# Mutating a minibinder against a YpoC-like protein

The target is a YpoC-like domain-containing protein from Abyssicoccus albus.

Target sequence: MINLTTEHDIIDELNRVKNEMEYYIESSDKSFQSSKSVNSELYSMLIITFERYIKLTNMHLKFLSEGSINQEDEFSLNRCKTTPMNFHERIEYLKLRPCKYQSVEQIKSMFIEQKKKYSSLVVRLNNNNN

Starting binder sequence: MAERLFKGFLEKVKNVKDIKKLEEIFKAEAEALFRLYDFSTDEKEKKEAKKMYRKIRKTFKELLAELKQ

Here is the predicted structure of the unmutated complex.
């Protein structure tokens, strides 16, 4: 069985989700410039994609510090790979959870902060492994 | 509900010899369990969905290994 594919799988999924975040942020900005209102379809995608980004960055940092992921992390990784929900499903999904976010601007700010934090910790953890 | 999905998975993979078909069945059943986990309001049902996912994944890996021999 392959020993290193688990980190590779985390990094691949993380890069995909990061690119999605950047796309949905850009699309939300363009849509707001055009309509002067928040696009609820894009906003629902931003929330879901950002939650996945948080989980994947934390999962990779855990892998770097502990050398492995457990069954719970494997469940989370494979769940993040789930086919994107349509708009109706996203609204139903979000209704079942407490609202953590107040705006697109807040999510953008949190994404920038998480990206900085993750990058810094990856460098530190890789230096410790040297 | 989650246990029924697991038992259905076992029936669907019974006598399956095609690796591509086995993967298709596993992916479909995994997605069903993820949806149950995501949309259930019952924490016990969510825990069962996670448990059953681990079981089908283990079974899938064992079946895949046997077919690749």
């Amino acid at each position: 069985m392959i020993n290193l594919t688990t980190e590779h799988d985390i990094i691949d999924e993380l890069n995909r989700v990061k690119n999605e975040m950047e796309y949905y942020i850009e699309s939300s900005d363009k849509s707001f410039q055009s309509s002067k209102s928040v696009n609820s379809e894009l906003y629902s995608m931003l929330i879901i994609t950002f939650e996945r980004y948080i989980k994947l960055t934390n999962m990779h940092l855990k892998f770097l510090s502990e050398g492995s992921i457990n069954q719970e992390d494997e469940f989370s990784l494979n769940r993040c790979k789930t086919t994107p929900m349509n708009f109706h499903e996203r609204i139903e999904y979000l209704k079942l959870r407490p609202c953590k976010y107040q705006s697109v601007e807040q999510i953008k700010s949190m994404f920038i902060e998480q990206k900085k934090k993750y990058s810094s910790l990856v460098v530190r953890l890789n230096n410790n492994n040297n | 509900m989650a246990e029924r999905l697991f038992k259905g998975f076992l029936e669907k993979v019974k006598n399956v010899k095609d690796i591509k078909k086995l993967e298709e069945i596993f992916k479909a059943e995994a997605e069903a369990l993820f949806r149950l986990y995501d949309f259930s309001t019952d924490e016990k049902e969510k825990k069962e969905a996670k448990k059953m996912y681990r079981k089908i994944r283990k079974t899938f890996k064992e079946l895949l290994a046997e077919l690749k021999q």

Nothing here was measured: every structure and every effect on binding is a computed prediction.

## K27→E and R54→F

Each mutant is compared with the parent, the best design so far. Binder K27, in helix 2, has no lasting contact with the target. Binder R54, in helix 3, rests against target Q71 and forms a salt bridge with target E72. What follows from reversing the first charge and making the second residue aromatic?

Result: Predicted binding is about the same, so the parent stays. F54 lies against target Q71 and F75, while E27 makes no contact. The new packing may merely offset the loss of the salt bridge and of binder R57's packing against target E74.

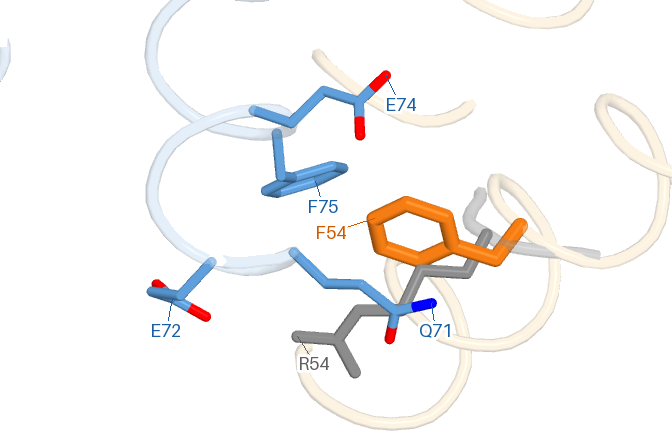
R54→F beside target Q71, E72, E74 and F75, with the old side chain gray, the new one orange and target residues blue. Dashes in these pictures mark polar contacts in a single prediction; the text follows the consensus of the predictions, so the two can differ.

## E31→T and Y53→W

Binder E31, in helix 2, only grazes target T83. Binder Y53, in helix 3, leans on target F75 and hydrogen-bonds to N78. How do a shorter polar residue and a larger ring fare?

Result: The pair is predicted to boost binding, and this mutant becomes the parent. T31 hydrogen-bonds to target T82, and W53 covers target E74, F75 and N78. Binder R35 gains a hydrogen bond to the target's T83 backbone, and both it and binder D38 now meet target M85, although binder R54 loses its salt bridge. A closer fit to the target's loop and a broader ring could each contribute.

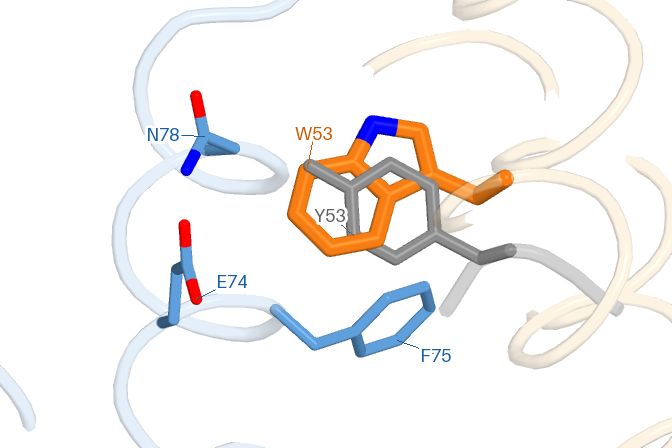
Y53→W with target E74, F75 and N78.

## E43→P

Binder E43 sits near the start of helix 3, without a regular partner on the target. Does a proline matter here?

Result: Proline is predicted to diminish binding and is not kept. P43 makes no contact either, but binder R35 loses its bond to the target's T83 backbone, and binder R35 and F39 part from target M85. Proline restricts the backbone, which may shift the neighboring helix 2 in this parent.

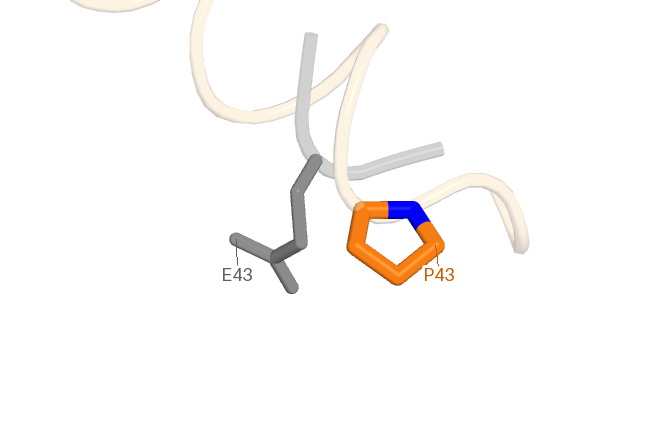
E43→P, with no target residue near enough to draw.

## K50→M

Binder K50, in helix 3, forms a salt bridge with target E72 and lies along target F75. What happens with an uncharged side chain of similar length?

Result: Methionine is predicted to boost binding, giving a new parent. M50 retains the contact with F75 and gives up the salt bridge. A flexible, nonpolar side chain probably suits the aromatic ring, and an exposed salt bridge is often worth little because water competes for both charges.

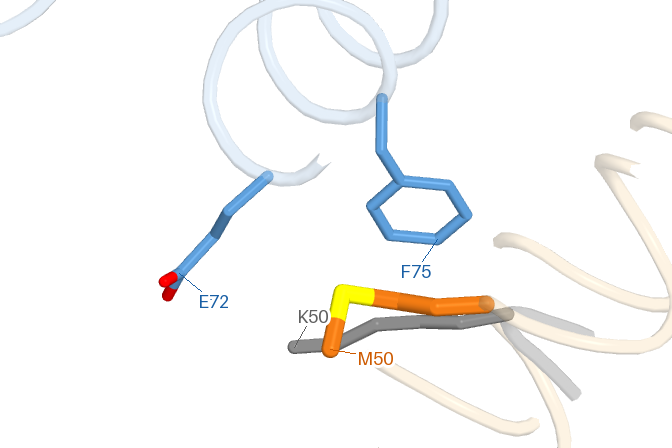
K50→M with target E72 and F75.

## E43→P and R54→F

Binder E43 still has no target partner, and binder R54 now touches only target Q71. What do these two previously tried mutations do together in the current parent?

Result: The combination is predicted to boost binding, and both mutations carry forward. F54 spreads over target Q71, E74 and F75, while binder W53 loses its contact with E74. P43 remains out of contact. With no salt bridge left to sacrifice at position 54, the ring may now be a net gain. The contacts do not show whether proline helps or is simply tolerated, but a mutation's effect can depend on its background.

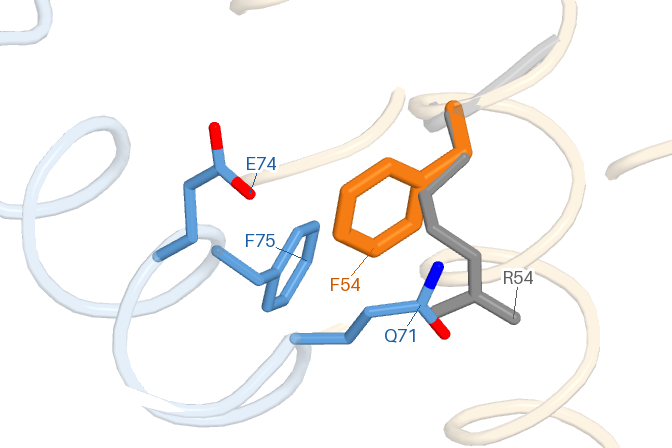
R54→F with target Q71, E74 and F75.

## K46→E and W53→M

In helix 3, binder K46 sits near the like-charged target R97, and binder W53 rests against target F75 and N78. What comes of an opposite charge at 46 and a slimmer side chain at 53?

Result: This mutant is predicted to diminish binding sharply and is dropped. It cannot be placed reliably on the target, so its contacts are unknown. Glutamate should complement R97, which makes losing the broad tryptophan ring the likelier cause, though neither mutation is tested alone.

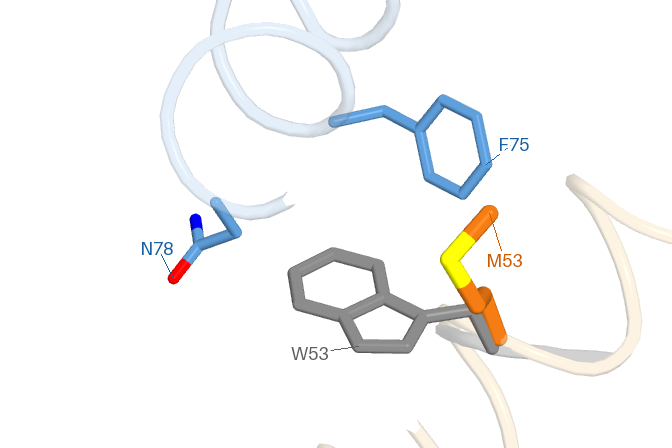
W53→M, laid onto the parent's pose, with target F75 and N78.

## K27→R and F54→A

Binder K27 now brushes target T83, while binder F54 covers target Q71, E74 and F75. What if the first keeps its charge and the second shrinks to a methyl group?

Result: The pair is predicted to diminish binding greatly, so the parent stands. R27 makes no lasting contact, and A54 scarcely reaches Q71. Removing the ring probably uncovers the patch around F75, although a contribution from R27 cannot be excluded.

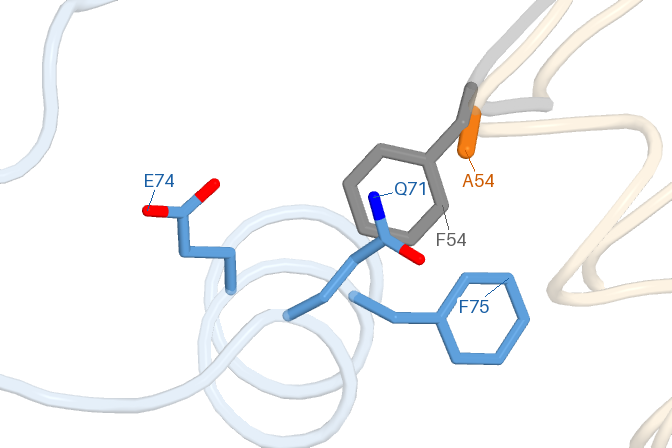
F54→A with target Q71, E74 and F75.

## K47→A and E62→K

Binder K47 and E62 lie in helix 3, and neither engages the target. Does removing one charge and reversing the other have an effect?

Result: Predicted binding is essentially unchanged, and neither mutation is kept. A47 and K62 also stay clear of the target, which probably explains the indifference.

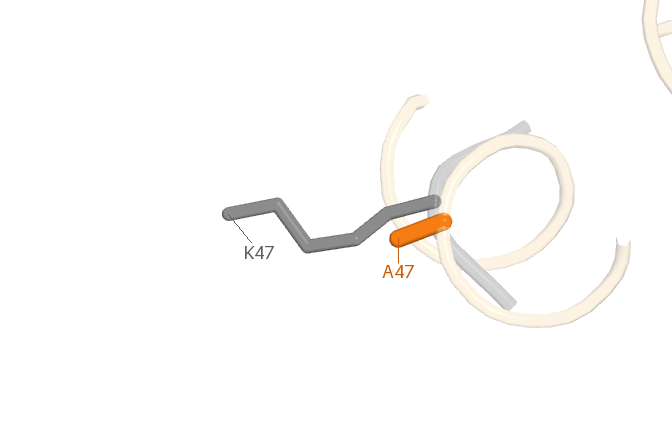
K47→A, with no target residue within drawing range.

## A49→M

Binder A49, in helix 3, just reaches target F75. How does a longer nonpolar side chain do in its place?

Result: A large loss of binding is predicted, and alanine stays. M49 touches F75 no more than alanine does. Meanwhile binder T31 loses its hydrogen bond to target T82, and binder R35 loses the target's T83 backbone and M85. The added bulk may disturb how the binder's helices fit together, moving helix 2 off the target's loop.

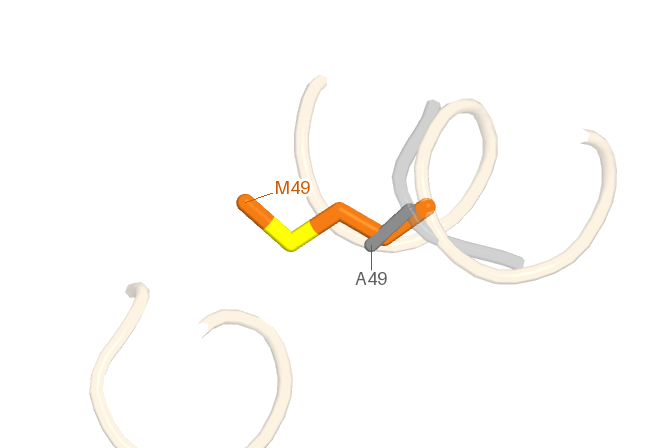
A49→M, with no target residue close enough to show.

## R4→K and E48→A

Binder R4, in helix 1, and E48, in helix 3, have no regular target contacts. What do a conservative swap and the removal of an acid bring?

Result: The mutant is predicted to bind much like the parent, which is retained. K4 and A48 likewise find no partner, so the interface probably feels little of either change.

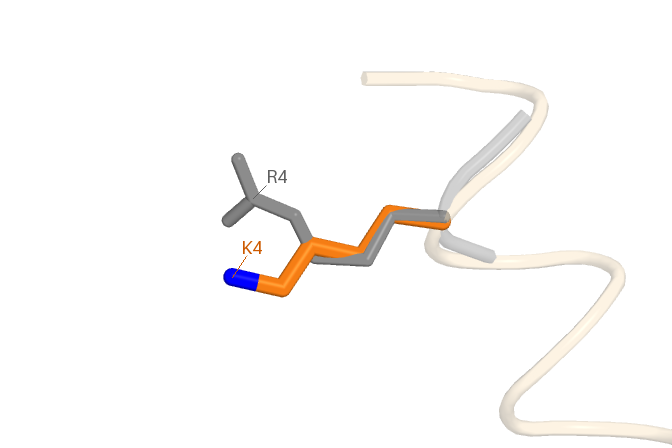
R4→K, with no target residue nearby to draw.

## K7→E and K27→E

Binder K7, in helix 1, is out of contact with the target, and binder K27 lightly touches target T83. What if both become acidic?

Result: Predicted binding holds about level, and the lysines stay. Neither glutamate engages the target. The glancing contact with T83 appears dispensable, which also points toward F54→A as the main cause of the earlier drop with K27→R.

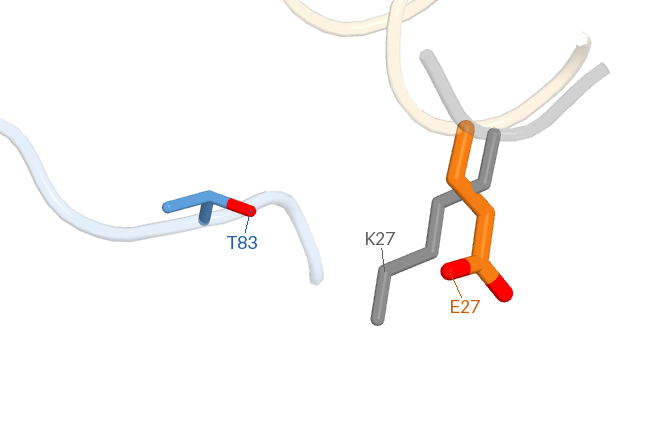
K27→E with target T83.

## R35→M and D38→L

In helix 2, binder R35 hydrogen-bonds to the backbone of target T83 and P84, lies against M85 and forms a salt bridge with E89. Binder D38 pairs with target R79 and touches M85 and Y93. How do nonpolar replacements compare?

Result: They are predicted to diminish binding severely and are discarded. No dependable bound arrangement emerges. Methionine and leucine cannot supply these side-chain hydrogen bonds or salt bridges, a plausible cause, though the share of each mutation is unknown.

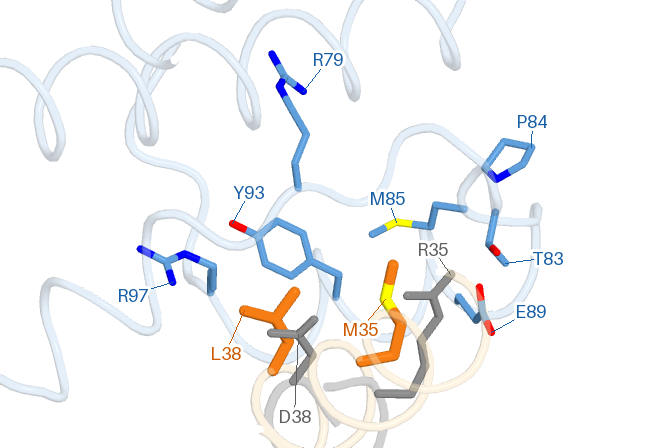
R35→M and D38→L with target R79, T83, P84, M85, E89, Y93 and R97.

## F39→N and R57→Q

Binder F39, at the end of helix 2, nestles among target M85, E89, E92, Y93 and L96. Binder R57, in helix 3, forms a salt bridge with target E74. What happens when both become neutral amides?

Result: Predicted binding falls steeply, leaving the parent in place. N39 loses hold of the target, and Q57 only skims E74. The hydrogen bonds from binder T31 and R35 to the target's loop also disappear. A small polar residue probably cannot fill the phenylalanine's niche, but the lost salt bridge may matter too.

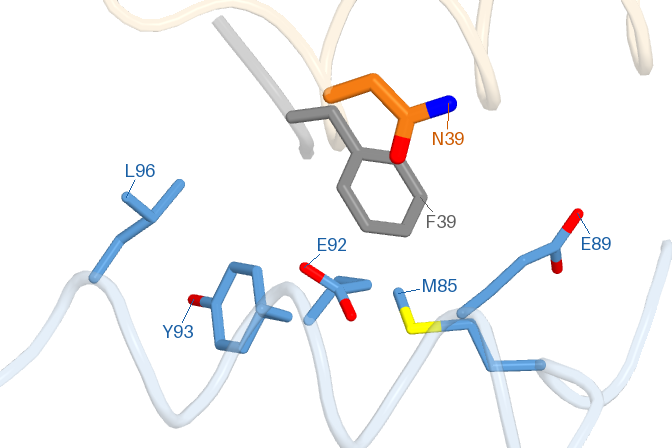
F39→N with target M85, E89, E92, Y93 and L96.

## F26→Y and T59→I

Neither binder F26, in helix 2, nor binder T59, in helix 3, has a steady partner on the target. Does adding a hydroxyl to one and taking it from the other register?

Result: Little change in binding is predicted, and the mutations are not adopted. Y26 and I59 remain off the interface, and the fold apparently accommodates both.

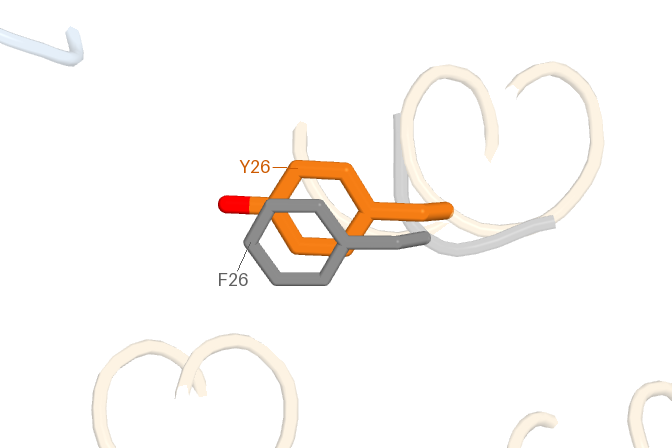
F26→Y, with no target residue in range to show.

## T31→N and R35→M

Binder T31 hydrogen-bonds to target T82, while binder R35 engages target T83, P84, M85 and E89. What do asparagine and methionine do here, with binder D38 left in place?

Result: The mutant is predicted to diminish binding and is set aside. N31 only brushes T82 and T83, M35 merely rests against E89, and binder Y37 loses contact with target R79. The missing polar bonds probably account for the decline. The predicted loss is smaller than with R35→M and D38→L, suggesting that D38 matters in its own right.

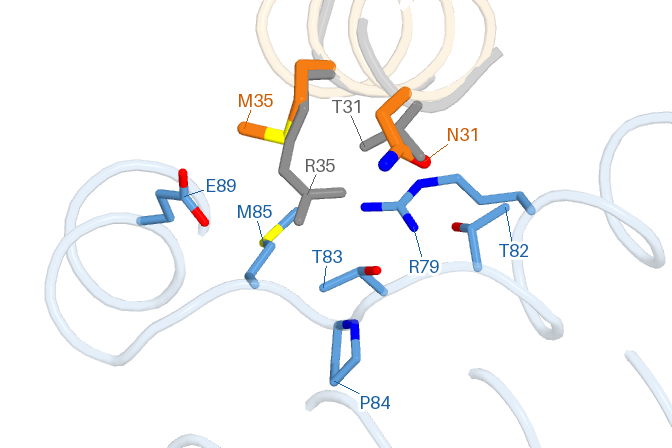
R35→M and T31→N with target R79, T82, T83, P84, M85 and E89.

## K21→E

Binder K21, in helix 2, makes no lasting target contact. Does reversing its charge alter anything?

Result: Binding is predicted to stay about the same, and the parent is kept. E21 has no partner either, so its charge probably matters little to the target.

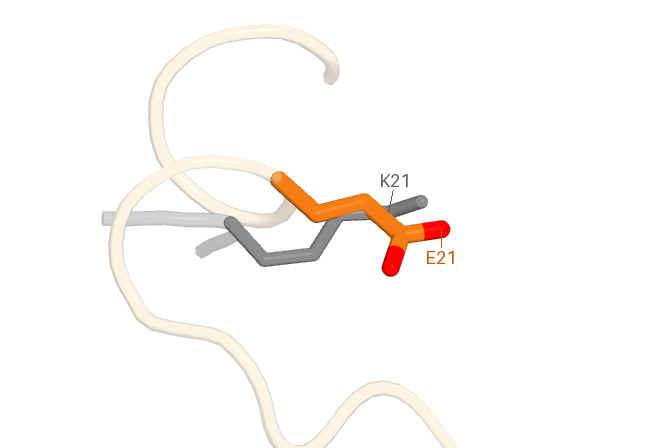
K21→E, with no target residue close enough to draw.

## What this target wants

The best design carries E31→T, E43→P, K50→M, Y53→W and R54→F. It is predicted to bind far better than the starting binder, with a confidently modelled interface.

Final binder sequence: MAERLFKGFLEKVKNVKDIKKLEEIFKAEATALFRLYDFSTDPKEKKEAMKMWFKIRKTFKELLAELKQ

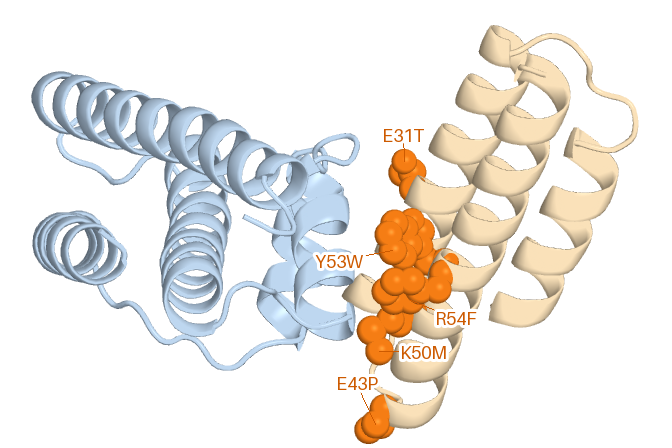
The final complex, with the target pale blue, the binder pale orange and side chains that differ from the start as orange spheres.

The predictions favor broad, mostly nonpolar cover for target F75, supplied by binder F34, Y37, M50, W53 and F54. Methionine is preferred to lysine at 50, and large rings appear to suit 53 and 54. Another aromatic, binder F39, occupies the niche beside target M85, Y93 and L96.

Elsewhere the predictions favor specific polar partners: binder T31 for target T82, binder R35 for the target's T83 and P84 backbone and E89, and binder D38 for target R79. Binder R57 pairs with target E74, though its value is not isolated.

They argue against extra bulk at binder position 49, and against mutants that strip the rings from 39, 53 or 54 or the charges from 35 and 38. Most of that evidence comes from paired mutations. Proline at 43 is favored only in the later background with M50 and F54, and the charge changes at 7, 21, 27, 47, 48 and 62 offer no clear predicted gain.